The target is the GAF domain of the Nif-specific regulatory protein from Rhizobium meliloti.

Target sequence: RLETTLNNFVNTLSLILRMRRGGLEIPASEGETKITAATRNSGSPSAADYTVPKAAIDQVMTAGRLVVPDVCNSELFKDQIKWRGIGPTAFIAAAVEVDHETGGMLWFECAEESDYDYEEEVHFLSMAANLAGRAI

Starting minibinder sequence: SELAEEQRLIAIVAEGSEVEEVEEFLSFAFDLEFDRRGEDMDEEEREEFEREFRRLSRRLLESLARAQ

This is the structural model for those sequences.
């Protein structure tokens, strides 16, 4: 099953990157079901806890990628109490292109490290997203 | 052998992408994980790191191959 396979993909990426949480979302298209994959987390909350704010999704889809070094001080996450209450957190994401009309997002949450530069991690994530999009 | 198995999985994944792209992705992943593990590993630690990375990269390739 595709979702099970993509869950394994996202979980393996989290182990390589040493990230806390992550997910892959591909929105529903005509005649198809929305695809959602996520890391396995002990005590993981509902699907709402995997929800990335609309503003962040929009920026990923426009720019192809997103780095938020400090979620707690980000305007993109200002209305997300659950995200702001979990402590020092960074967020990285890359757009997934499945076809001309279907695009998704691969994202990870990581523990913030003081003055850490996530450019290499988001570049890696972009490469992973491209491979995933072509596989799907 | 382990090298042959990796090459086989790369070839399968490359049906959706270029072989060079898959190899670049794996090389980049290795460099990222190596930097995070630190550079002062003794021989035994390095062998364990490489074994662990090979296991993770194989799982990643298998996931991509199955998604096709």
């Amino acid at each position: 099953r595709l979702e099970t396979t993509l869950n394994n993909f996202v979980n393996t990426l989290s182990l390589i990157l040493r990230m806390r949480r992550g997910g892959l979302e591909i929105p529903a298209s005509e005649g198809e079901t929305k695809i959602t994959a996520a890391t396995r987390n002990s005590g993981s909350p509902s699907a709402a806890d995997y929800t990335v704010p609309k503003a962040a999704i929009d920026q990923v889809m426009t720019a192809g990628r997103l780095v938020v070094p400090d979620v707690c001080n980000s305007e993109l996450f200002k209305d997300q109490i659950k995200w702001r209450g979990i402590g020092p957190t960074a967020f990285i994401a890359a757009a997934v292109e499945v076809d001309h009309e279907t695009g998704g997002m691969l994202w990870f949450e990581c523990a913030e490290e003081s003055d850490y530069d996530y450019e290499e991690e988001v570049h890696f994530l972009s490469m992973a997203a491209n491979l995933a999009g072509r596989a799907i | 052998s382990e090298l042959a198995e990796e090459q086989r999985l790369i070839a399968i994944v490359a049906e959706g992408s270029e072989v060079e792209e898959v190899e670049e992705f794996l090389s980049f992943a290795f460099d990222l994980e190596f930097d995070r593990r630190g550079e002062d590993m003794d021989e035994e630690e390095r062998e364990e790191f490489e074994r662990e990375f090979r296991r993770l990269s194989r799982r990643l390739l298998e996931s991509l191959a199955r998604a096709q």

None of these binders has been made or assayed, so all structures and effects on binding are predictions.

The first variant combines F28K and A67L. Binder F28, on helix 2, lies against target E120, H123, F124 and M127, while A67, on helix 3, only grazes target L2, T5, L6, A135 and I136. Computed binding goes up, and the variant becomes the current lead. K28 loses H123 but keeps the other contacts and forms a salt bridge with E120, and L67 settles against T5, L6 and A135. Nearby, binder A29 and L32 gain contact with target I16 and E120, respectively, although binder R36 approaches the like-charged target R18. Charge pairing and fuller hydrophobic packing may both help, but their contributions cannot be separated.

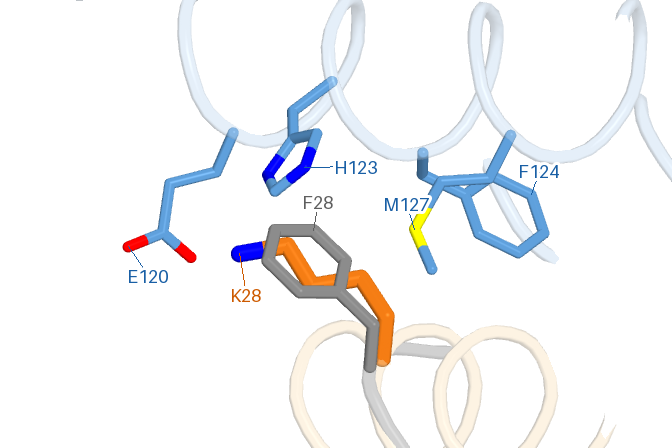
F28K beside target E120, H123, F124 and M127, with the old side chain gray, the new one orange and target residues blue. Throughout, dashed lines are the polar contacts of just the one model drawn; the text follows the consensus of the predictions, so the two can differ.

The next variant pairs L32S with L64T. Binder L32 rests on target E120, E121 and F124, and L64 on target F9 and L131. Computed binding goes down sharply, and both leucines are kept. No reliable bound arrangement is predicted, so the new contacts are unknown. Small polar side chains probably cover these surfaces poorly, though either substitution could be responsible.

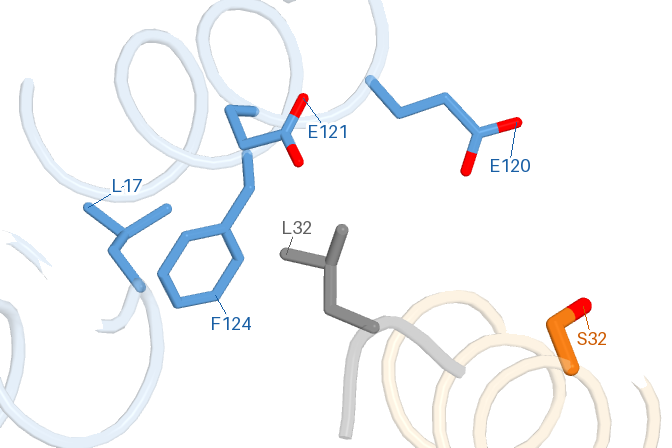
L32S laid onto the earlier design's pose, with target L17, E120, E121 and F124.

S63N alters a helix 3 serine that sits against target F9. Computed binding goes far down, and the serine stays. The variant cannot be placed on the target with confidence. One possibility is that the larger polar amide of asparagine is hard to accommodate beside the aromatic ring.

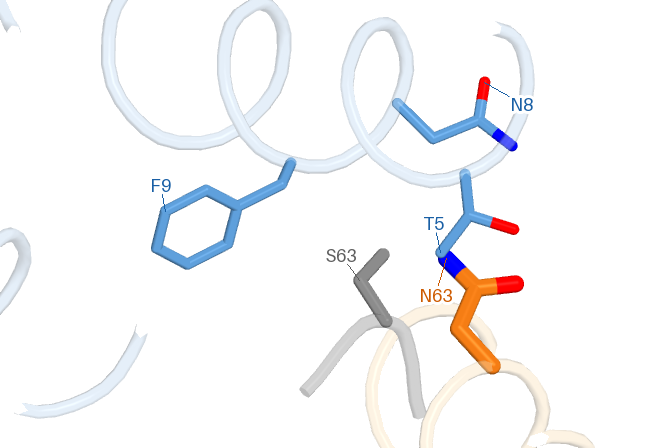
S63N superimposed on the earlier design's pose, near target T5, N8 and F9.

L64G changes only the binder leucine that touches target F9 and L131. With glycine there, computed binding goes down steeply, and the substitution is dropped. Again no dependable complex emerges. Glycine has no side chain to span these hydrophobic residues and also tends to destabilize helices, and either effect could contribute.

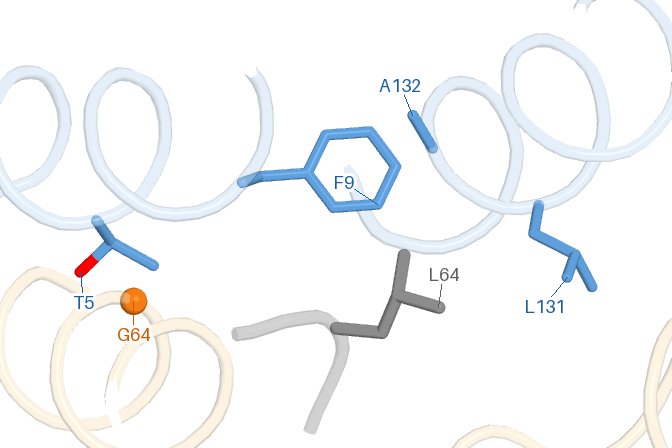
L64G laid onto the earlier design's pose, with target T5, F9, L131 and A132.

In R59T, the binder arginine being replaced forms a hydrogen bond with target T12. Computed binding is essentially unchanged, and the current lead retains R59. T59 lies against T12 without that bond, which suggests that the bond is dispensable or that the new packing offsets its loss.

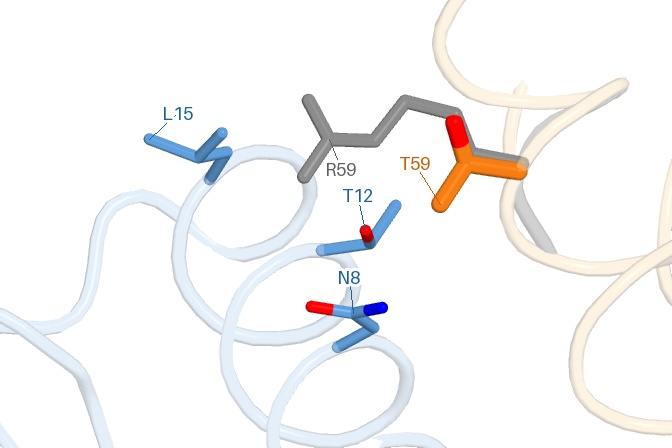
R59T with target N8, T12 and L15.

E21K reverses the charge of a helix 2 glutamate that contacts target L131 and forms a salt bridge with target R134. Computed binding goes down by a wide margin, so E21 remains. K21 makes no lasting contact with the target, although binder E24 gains contact with target M127. The likely cost is the lost salt bridge and packing, perhaps compounded by repulsion between lysine and R134.

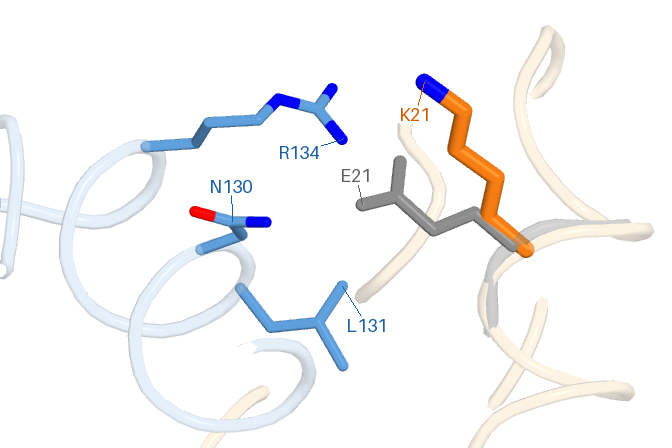
E21K with target N130, L131 and R134.

E24D shortens a binder side chain that only brushes target M127 in the current lead. Computed binding holds about level, and the substitution is not adopted. D24 is just as marginal to M127, consistent with a peripheral position where the length of the acidic side chain matters little.

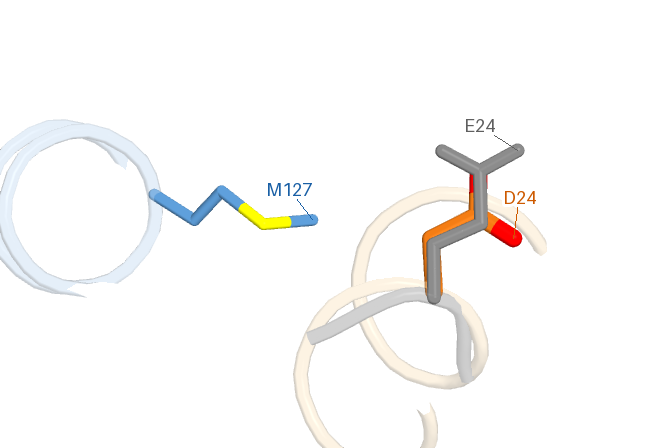
E24D beside target M127.

L60F introduces an aromatic ring where binder L60 nestles among target F9, T12, L13 and I16. Computed binding goes down heavily, and leucine is retained. The prediction gives no trustworthy placement for this variant. Because leucine already meets target residues on several sides, the broader, more rigid phenylalanine may not fit.

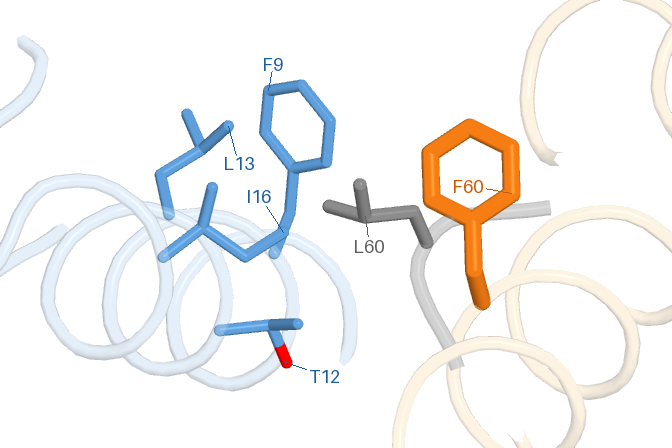
L60F superimposed on the earlier design's pose, among target F9, T12, L13 and I16.

L64M exchanges the binder leucine against target F9 and L131 for a hydrophobic residue of similar size. Here computed binding goes far down, leaving the current lead in place. With no reliable complex, there are no contacts to explain the loss. Hydrophobicity alone appears insufficient, and the flexible, unbranched methionine may reproduce the shape of leucine poorly.

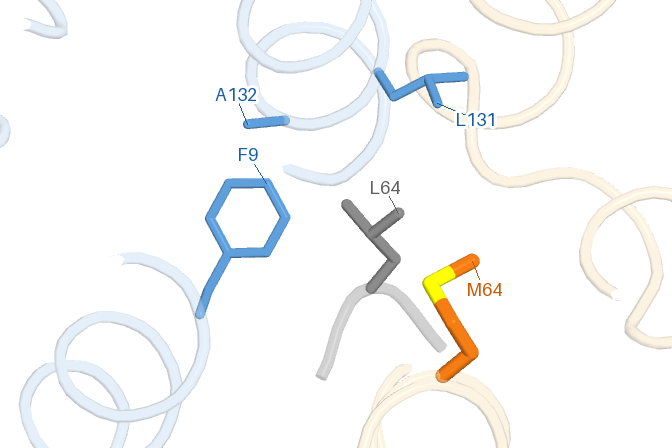
L64M laid onto the earlier design's pose, with target F9, L131 and A132.

L64V places a shorter branched side chain at the same contact with target F9 and L131. Computed binding goes down sharply, and the variant is set aside. V64 still touches F9 but no longer reaches L131. Binder E21 also loses its packing against L131, and binder A29 parts from target I16. The shorter reach of valine may therefore loosen the interface beyond its own position.

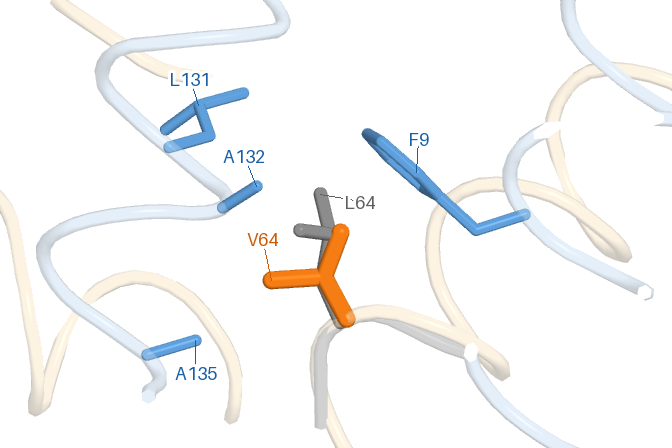
L64V with target F9, L131, A132 and A135.

E21M puts an uncharged side chain in place of the binder glutamate that lies on target L131 and pairs with target R134. Computed binding goes down greatly, and glutamate is kept. M21 only skims target N130, L131 and R134, and binder Q68 loses contact with target A135. Since both removing and reversing the charge are costly, the salt bridge is probably an important anchor.

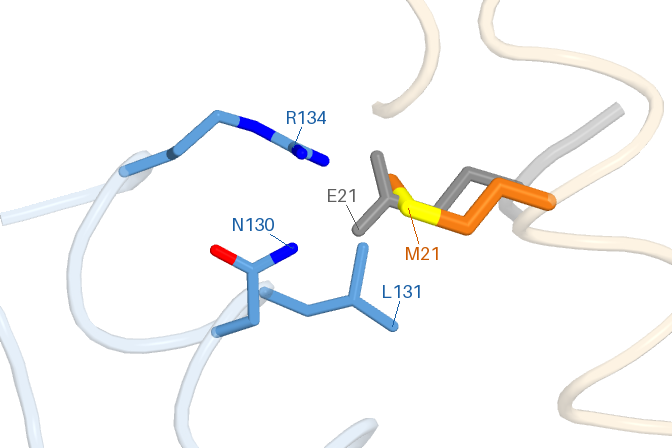
E21M beside target N130, L131 and R134.

L64F enlarges the binder side chain that spans target F9 and L131. Computed binding goes down, though less than with the other substitutions here, and L64 stays. F64 retains both contacts and adds target A132, so the contacts alone do not explain the decline. The ring may preserve hydrophobic coverage while matching the shape of the site less well than leucine.

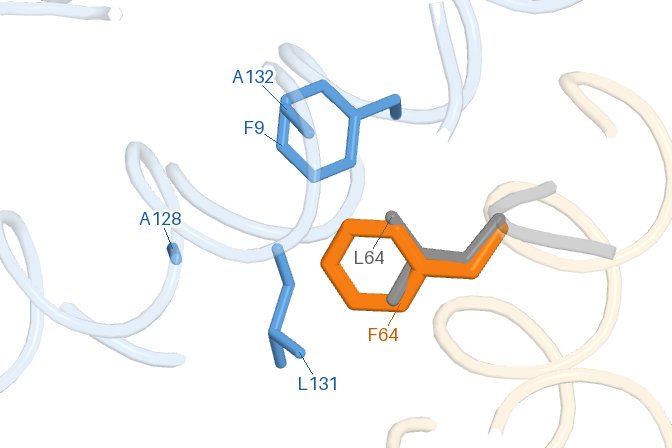
L64F with target F9, A128, L131 and A132.

Another variant combines the reversion K28F with R59F. Binder K28 forms a salt bridge with target E120 and lies along F124 and M127, while R59 hydrogen-bonds to target T12. Together the substitutions send computed binding down, and neither is carried forward. F28 regains target H123 but gives up the salt bridge, F59 hardly reaches T12, and binder E24 picks up target M127. The tolerance of R59T points toward the lost salt bridge as the cause, but phenylalanine at position 59 could carry its own penalty.

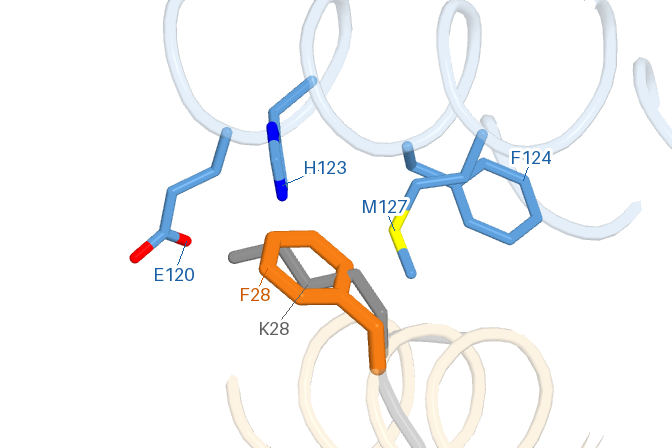
K28F with target E120, H123, F124 and M127.

G16T adds a side chain on binder helix 1, where glycine makes only glancing contact with target R134. Computed binding goes up, and T16 joins K28 and L67 in the current lead. The threonine rests against R134, probably extending the interface around the arginine that binder E21 already engages. Replacing glycine may also make the local backbone less flexible.

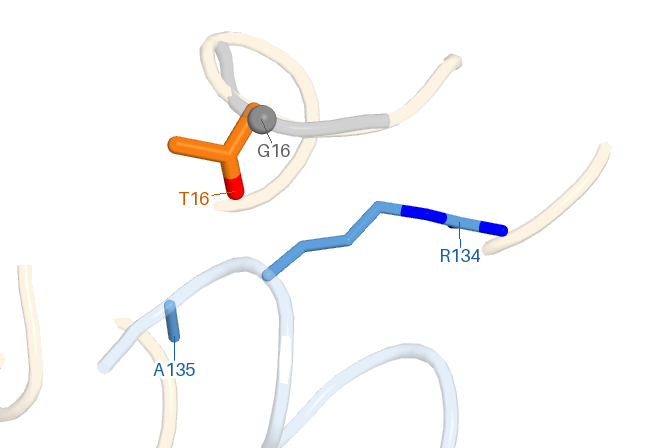
G16T beside target R134 and A135.

D35R and Q68M are introduced together. Binder D35 has no persistent contact with the target, and the C-terminal Q68 lies against target A135. There is little change in computed binding, so the current lead keeps D35 and Q68. R35 merely grazes target E120 without forming a salt bridge, and M68 touches A135 as glutamine does. Both positions seem permissive, although opposing effects cannot be excluded.

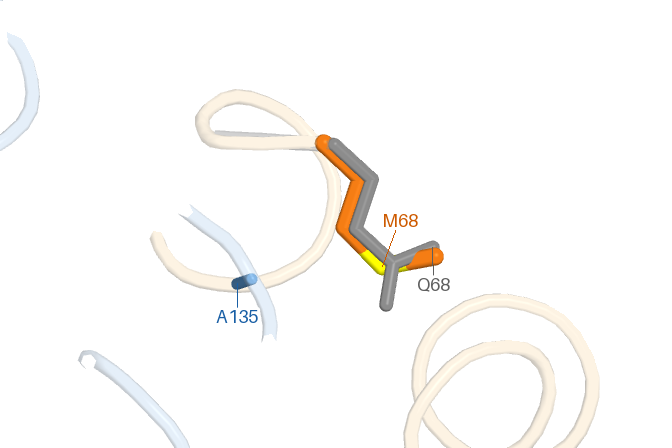
Q68M beside target A135.

E33A trims a helix 2 glutamate that contacts target I16 and forms a salt bridge with target R18. Computed binding goes up, making this variant the current lead. A33 has no salt bridge and scarcely meets target I16, which binder A29 also leaves, but binder L32 and R36 now pack against target L17. Farther away, binder T16 gains a backbone hydrogen bond with target R134, while binder S17 loses its hydrogen bond to that residue. The small, helix-favoring alanine may let helix 2 seat more favorably, or may avoid the cost of holding a charge against hydrophobic target I16.

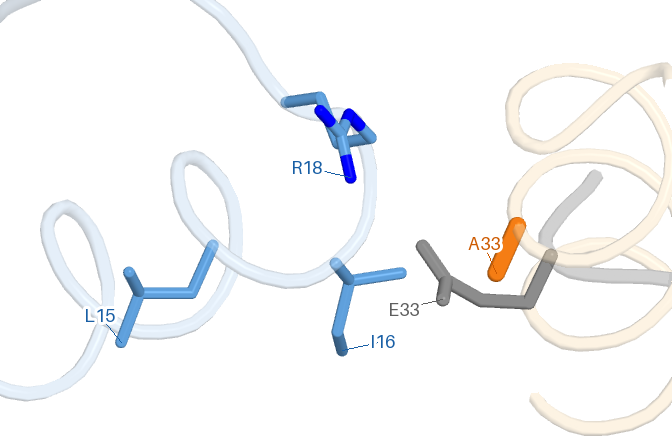
E33A with target L15, I16 and R18.

This variant is the best design overall and carries G16T, F28K, E33A and A67L. Relative to the starting design, its computed binding goes up by a large margin, and its interface is predicted with confidence.

Final binder sequence: SELAEEQRLIAIVAETSEVEEVEEFLSKAFDLAFDRRGEDMDEEEREEFEREFRRLSRRLLESLARLQ

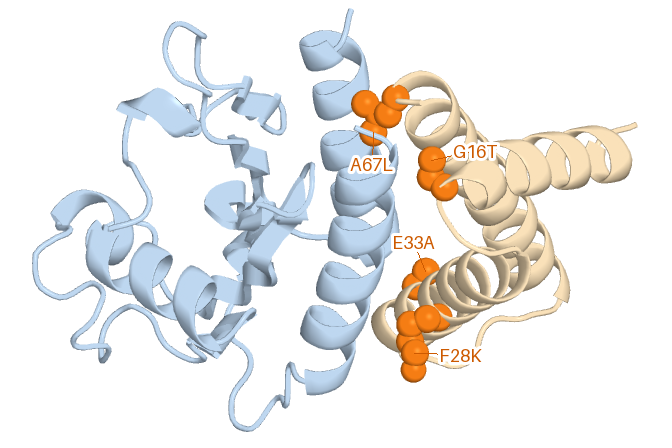
The whole final complex, with the target pale blue, the binder pale orange and side chains that differ from the start as orange spheres.

The predictions favor a binder that covers the hydrophobic faces of this target's helices with closely fitted side chains. On binder helix 3, leucine is preferred at position 60, against target F9, T12, L13 and I16, and at position 64, against target F9, L131 and A132. The small S63 suits the space beside F9. Binder L67, introduced together with K28, extends the coverage to target T5, L6, A135 and I136. On helix 2, L32 covers target L17, E120, E121 and F124, though its replacement is examined only in a double substitution. Binder F25, A29 and L56 add further packing, and R36 bonds to target E121 and the backbone of L17, but these positions are not varied.

Around this core, the predictions favor glutamate at binder position 21 and threonine at 16, both facing target R134, and, less certainly, lysine at 28 facing target E120. Salt bridges are not uniformly useful, since alanine at binder position 33 is preferred to a glutamate paired with target R18. Binder positions 24, 35, 59 and 68 accept some substitutions without gain. The changes to avoid, on these predictions, are removing or reversing the charge of binder E21, enlarging L60 or S63, and replacing L64, even with another hydrophobic residue.